Client: The target is cold shock protein CspC, with this sequence: MVTGTVKFYNRIKSFGFINQDEGEDVFVHESGIVEGPISDNDRVEFDVEKGDKGLKAVNVKKVDG

The starting minibinder is: DEEEKLSKEELIESFRKLVRITKKALDSGNPELLIEVLKMMIGDGDDNSETKKKIIEKAKKDLDKFRKFLKRIVDGFEDFLEEES

Modelled complex:
Amino acid sequence: MVTGTVKFYNRIKSFGFINQDEGEDVFVHESGIVEGPISDNDRVEFDVEKGDKGLKAVNVKKVDG
Amino acid sequence: DEEEKLSKEELIESFRKLVRITKKALDSGNPELLIEVLKMMIGDGDDNSETKKKIIEKAKKDLDKFRKFLKRIVDGFEDFLEEES
């Protein structure tokens, strides 16, 4: 489980990108968010899954800081 | 509520379109096309416009970083699309 800051989240298209505190930016789709909604600059904790081509965030939850 | 979200089928088609357009923009090397694609991805809406302006300005300053950022987004779209098929 890691933490990061939401770089942006497009509510209409239901995807965004998270800037990990330590690591590369990761893709997030709404289906990977368990405690939302999330917005730009929100602090979140999440797990990173490896897909065939890149990383994605799952179990995304907002945190207070 | 009414302009909030696309259906699953509409999302899949939107992602496929974005992948196609983004790959064309990356191949072209045209910075205006790259910025236009970025605007489509992050949204041109009124909310959070300062954050979005910052992202766009950062992209204009360092196009190599911006190209890498777009490639990572495309990778995420393609992985999502494969899981849905």
């Amino acid at each position: 489980m890691v933490t990061g800051t939401v770089k942006f989240y497009n509510r209409i298209k239901s995807f965004g990108f998270i800037n990990q505190d330590e690591g590369e930016d990761v893709f997030v789709h709404e289906s990977g968010i368990v405690e939302g909604p999330i917005s730009d600059n929100d602090r979140v904790e999440f797990d990173v899954e490896k897909g065939d081509k890149g990383l994605k965030a799952v179990n995304v939850k907002k945190v207070d800081g | 509520d009414e302009e909030e979200k696309l259906s699953k089928e509409e999302l899949i088609e939107s992602f496929r379109k974005l992948v196609r357009i983004t790959k064309k923009a990356l191949d072209s090397g045209n910075p205006e096309l790259l910025i236009e694609v970025l605007k489509m991805m992050i949204g041109d809406g009124d909310d959070n416009s300062e954050t979005k302006k910052k992202i766009i300005e950062k992209a204009k300053k360092d196009l190599d970083k911006f190209r890498k950022f777009l490639k990572r987004i495309v990778d995420g779209f393609e992985d999502f699309l494969e899981e849905e098929s």

Consultant: Every structure and binding outcome here is computed rather than measured.

Client: Does F15L/I55K leave predicted binding unchanged?

Consultant: No, it goes down. In the starting design, our reference, binder F15 rests against target F15 and H29, and binder I55 against target F8. The mutant has no reliable bound structure. Shrinking one hydrophobic side chain and charging another may both spoil the fit to these rings, but their effects cannot be separated.

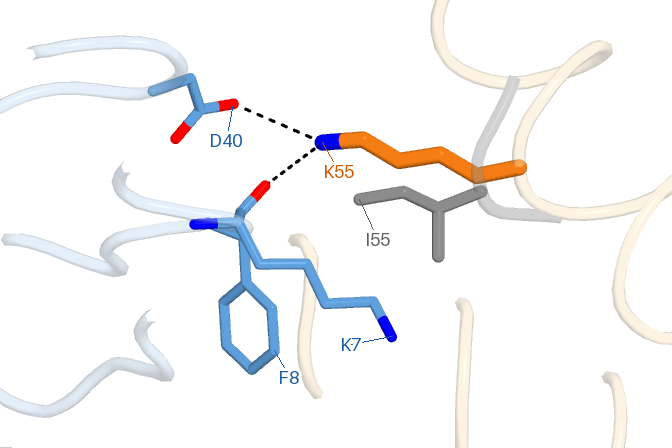
I55K near target K7, F8 and D40, with the old side chain gray, the new one orange and target residues blue. Here and below, any dashes link polar atoms that lie close in one sampled model; the discussion ignores those that don't recur across predictions.

Client: Tell me whether I42L leaves the binder better or worse than the reference.

Consultant: Neither; predicted binding looks about equal. In the binder's second helix, leucine meets target F8 just as isoleucine does, so the ring seems to accept either shape. I42 stays.

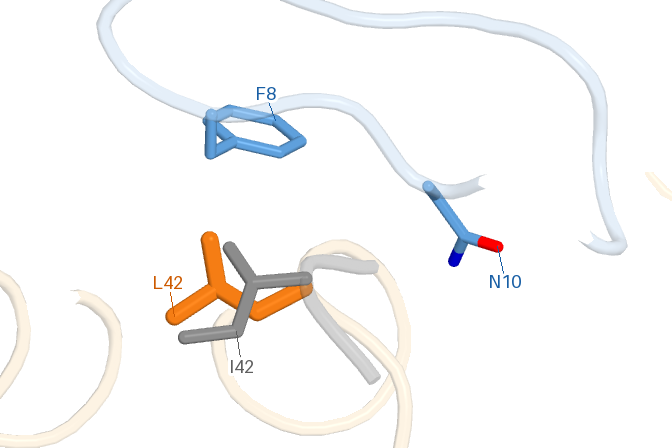
I42L beside target F8 and N10.

Client: What consequence does N48E have for binding?

Consultant: Essentially none is predicted. N48, in a binder loop, lies against target D40, while glutamate finds no lasting partner. That contact appears dispensable, and the reference stands.

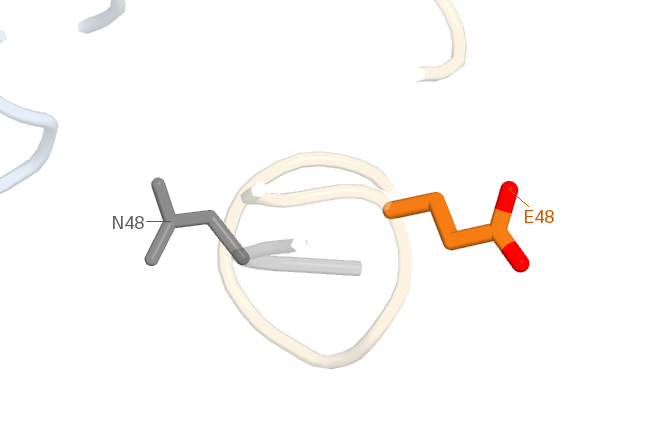
N48E, with the old binder laid onto the new pose and no target residue close enough to draw.

Client: Sort F69M into one of three bins: stronger binder, weaker binder, or no change.

Consultant: Stronger binder, by prediction. In the binder's fourth helix, F69 touches target K7, F8 and F17; methionine keeps K7 and F17 but leaves F8. Binder I73 now reaches target F15 and binder L6 reaches target I12, though binder E78 no longer nestles against target K53. A flexible side chain may let the surfaces settle together better than a rigid ring does. This mutant becomes the reference.

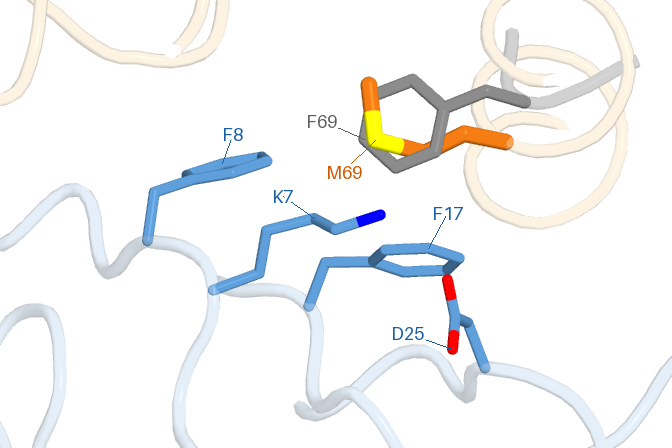
F69M among target K7, F8, F17 and D25.

Client: State whether F15V/D79S is favourable or unfavourable.

Consultant: Strongly unfavourable in the prediction, so it is dropped. Valine loses binder F15's contacts with target F15 and H29. Binder D79 hydrogen-bonds to the backbone of target D52, K53 and G54, whereas serine only grazes K53 and K56. Both replacements are probably too short, and either could account for the loss.

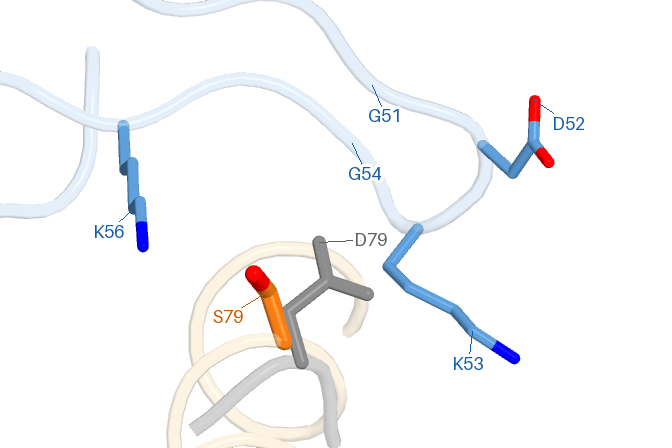
D79S beside target G51, D52, K53, G54 and K56.

Client: Should L11M be considered a downgrade from the reference?

Consultant: No, it is predicted to be a lateral move. In the binder's first helix, L11 leans on target K13, while methionine just brushes target H29. The salt bridge from binder K5 to target E30 disappears, and binder E78 regains its close fit with target K53. The changes may offset each other, and L11 stays for now.

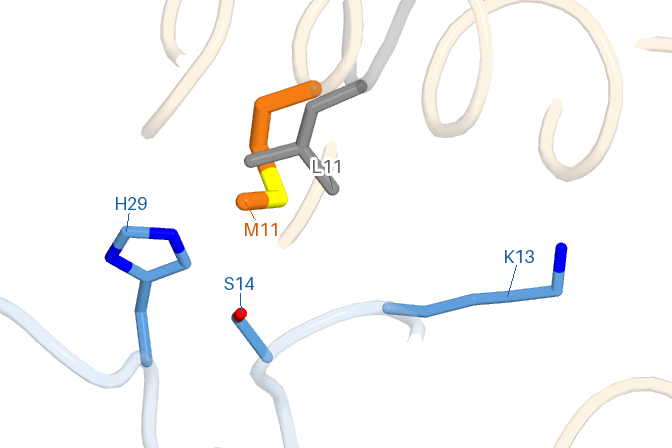
L11M near target K13, S14 and H29.

Client: Does T51M leave binding unchanged?

Consultant: No, predicted binding falls sharply. T51, in the binder's third helix, sits against target D40, and with methionine no dependable complex emerges. A small polar side chain may suit this acidic neighbour where a long greasy one does not fit. We keep T51.

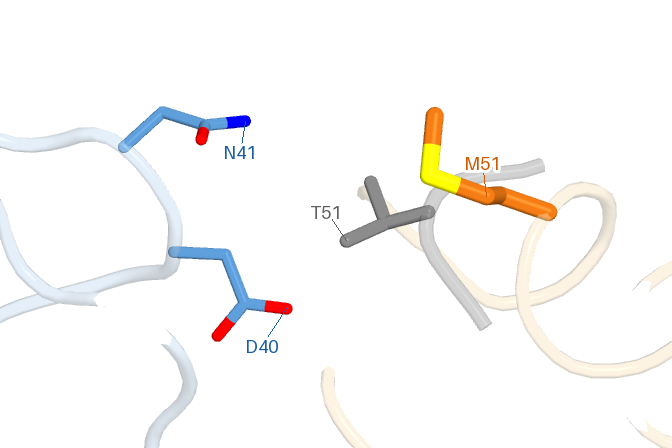
T51M next to target D40 and N41.

Client: Is M40N/D47K better or worse than the reference?

Consultant: Neither; the two are expected to bind about equally. Binder M40 skims target N10 and K13, and asparagine makes a hydrogen bond to K13. Binder loop position 47 has no steady partner with either charge. Binder I73 also loses target F15, which may cancel any gain from the new bond. Neither mutation is kept.

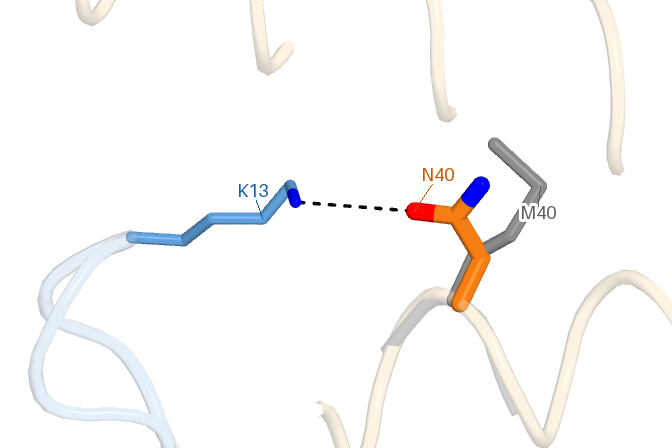
M40N beside target K13.

Client: What does F15S/G76M do to binding?

Consultant: Predicted binding becomes much weaker, with no trustworthy pose, and the pair is discarded. Serine removes the binder ring that meets target F15 and H29. Methionine adds bulk where binder G76 lies just within reach of target F27. A cavity, crowding or both could be responsible.

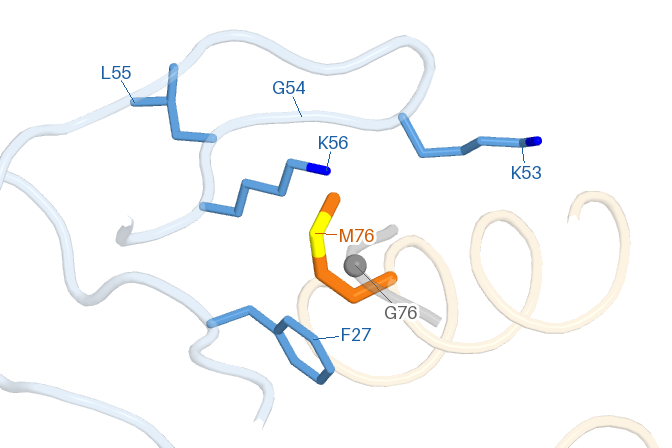
G76M near target F27, K53, G54, L55 and K56.

Client: Which bin does E78K/F80Y go in: stronger, weaker or no change?

Consultant: Much weaker, as modelled. In the reference, binder E78 forms a salt bridge with target K53, and binder F80 lies against target H29. Lysine could repel K53, and tyrosine's hydroxyl may be hard to accommodate, but the mutant gives no convincing complex in which to check. The reference stands.

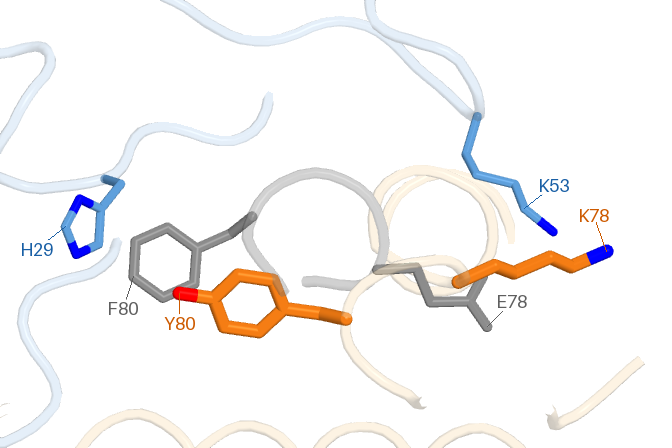
F80Y and E78K with target H29 and K53, the mutant laid onto the earlier design's pose.

Client: Is D47N favourable or unfavourable?

Consultant: Neither; it looks neutral in the prediction. Neither aspartate nor asparagine at this binder loop position holds a contact with the target. As with the earlier lysine, charge here seems to matter little. D47 stays.

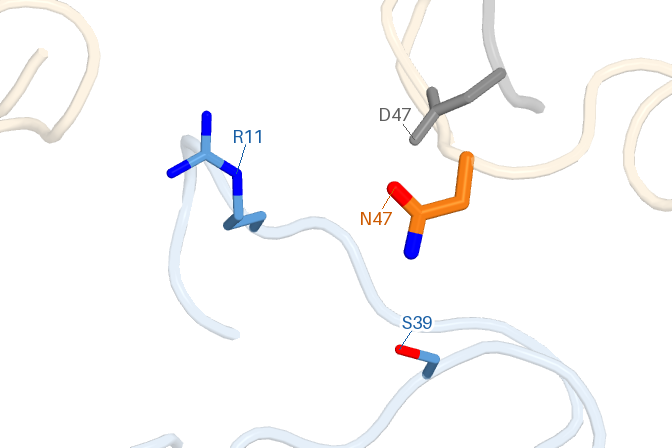
D47N near target R11 and S39.

Client: Would L11Q count as a downgrade?

Consultant: No, a predicted upgrade. Glutamine trades leucine's contact with target K13 for a hydrogen bond to target H29. Binder L6 gains a backbone-to-backbone hydrogen bond with target I12 and a contact with K13, and binder I55 meets target F8 again. Methionine also reaches toward H29 without benefit, which suggests that the polar amide matters more than length. This is the new reference.

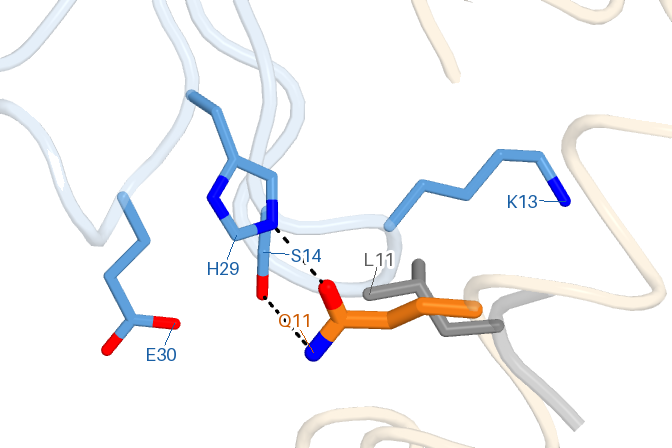
L11Q among target K13, S14, H29 and E30.

Client: Does Q11R/F15D leave binding unchanged?

Consultant: No, it is predicted to drop steeply. Arginine loses the hydrogen bond to target H29 and only grazes target I12. Aspartate forms a salt bridge with target K13 but gives up target F15 and H29. Binder K5 and L6 also release target E30 and I12. The new charge pair apparently cannot repay these combined losses, so both mutations are dropped.

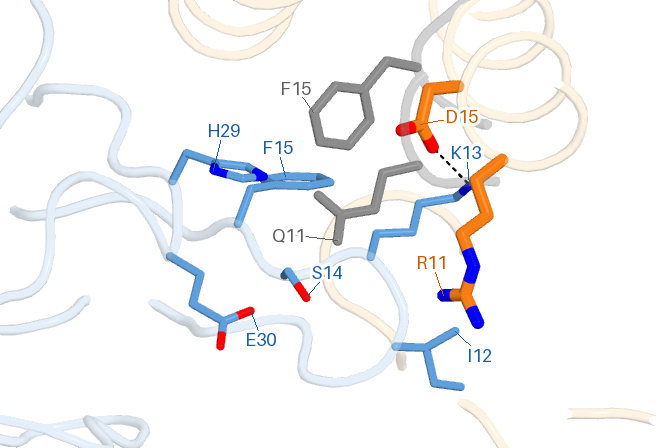
F15D and Q11R with target I12, K13, S14, F15, H29 and E30.

Client: Tell me whether E4M/E78Y binds better or worse than the reference.

Consultant: Neither; the prediction is about level. Binder position 4 barely reaches target I12 with either residue. Tyrosine replaces binder E78's salt bridge to target K53 with a glancing touch, and binder I55 slips off target F8. That bridge seems expendable, so its loss alone is unlikely to explain E78K/F80Y. The reference stands.

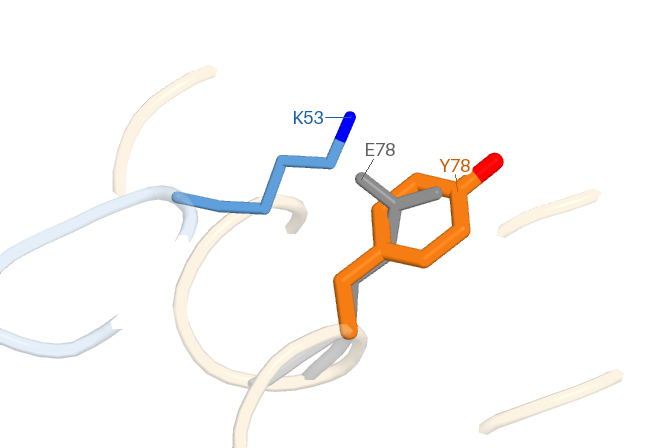
E78Y beside target K53.

Client: What consequence does G76E/D79S have?

Consultant: Computed binding becomes much weaker. Glutamate makes fuller contact with target F27 than glycine does, but puts a charge against an aromatic ring. Serine again lacks binder D79's hydrogen bonds to the target's D52–G54 backbone, and binder R72 loses its close fit with target F17 and E24. Either mutation could be to blame, and neither is kept.

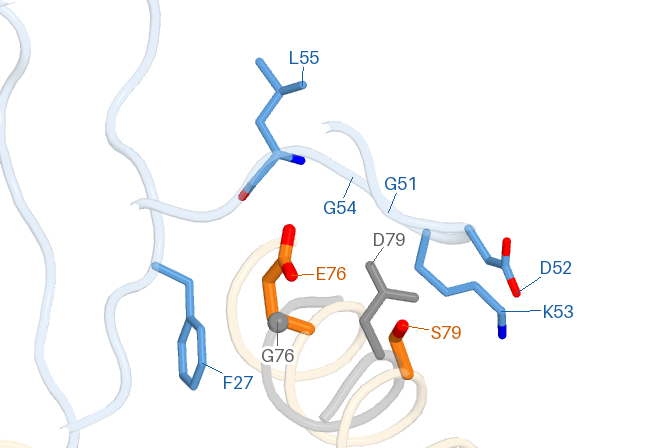
D79S and G76E near target F27 and the G51–L55 stretch.

Client: Sort K24I/D75N: stronger binder, weaker binder, or no change?

Consultant: No change is predicted. Binder position 24, in the first helix, stays out of steady contact. At binder position 75, asparagine keeps aspartate's contact with target K53 and adds a hydrogen bond to its backbone. The contacts do not explain why this brings no gain. We keep the reference.

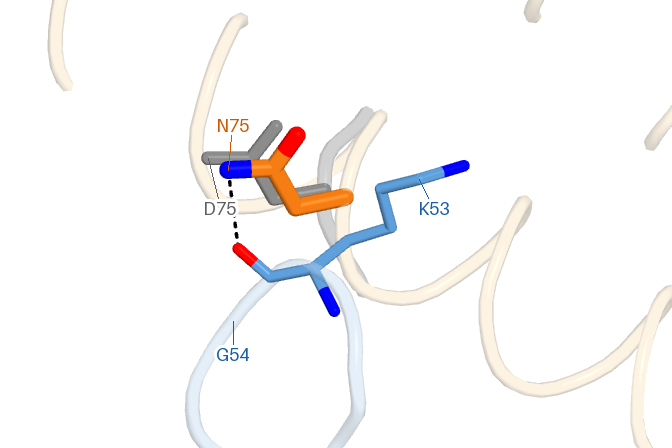
D75N beside target K53 and G54.

Client: State whether E4R/G43Y is favourable or unfavourable.

Consultant: Favourable, according to the prediction. Arginine, like glutamate, only brushes target I12. Binder G43 hardly touches target N10, whereas Y43 hydrogen-bonds to it through the backbone. Neighbouring binder D44 now lies against N10 and engages target R11 with a salt bridge and a hydrogen bond to its backbone. Replacing glycine may steady this loop, though neither mutation is tested alone. Both are carried forward.

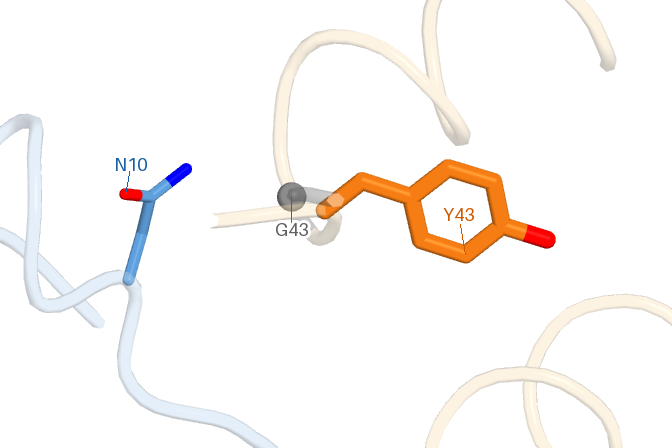
G43Y beside target N10.

Client: Which design is best overall?

Consultant: The one carrying E4R/L11Q/G43Y/F69M, which has a confidently modelled interface and is predicted to bind far better than the start: DEERKLSKEEQIESFRKLVRITKKALDSGNPELLIEVLKMMIYDGDDNSETKKKIIEKAKKDLDKFRKMLKRIVDGFEDFLEEES

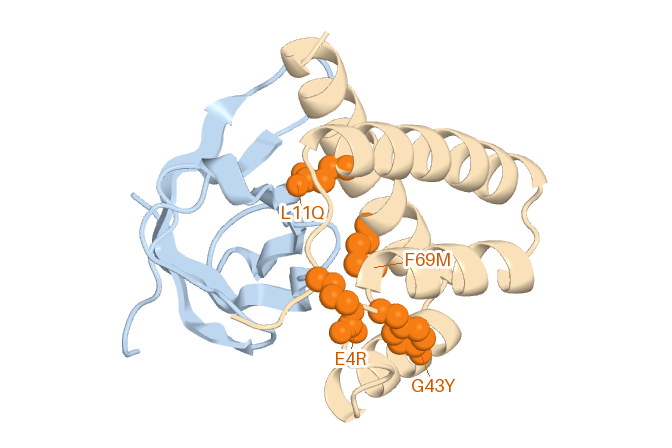
The final complex, with the target pale blue, the binder pale orange and side chains that differ from the start as orange spheres.

Client: What does this target want from a binder?

Consultant: The predictions favour hydrophobic cover for its exposed aromatic rings. Binder I42, I55 and I73 meet target F8; M69 and I73 meet target F17; and F15, M41 and F77 meet target F15, with F77 also reaching target F27. Binder F15 and F80 lie against target H29. Flexible methionine is preferred to phenylalanine at binder position 69, while 42 accepts leucine or isoleucine.

Around that core, they favour well-placed polar groups: binder Q11 bonding to target H29, binder D79 holding the target's D52–G54 backbone, and the binder's Y43–D44 loop engaging target N10 and R11. Binder L6 pairs with the backbone of target I12, and binder K5 and R72 form salt bridges with target E30 and E24.

They argue against replacing small, polar binder T51 with something long and greasy. They also discourage shrinking binder F15, shortening D79 or enlarging G76, although those mutations only appear in pairs, as do the unfavourable I55K and E78K/F80Y changes. Binder positions 47 and 48 look tolerant, and an added hydrogen bond or salt bridge does not by itself ensure stronger predicted binding.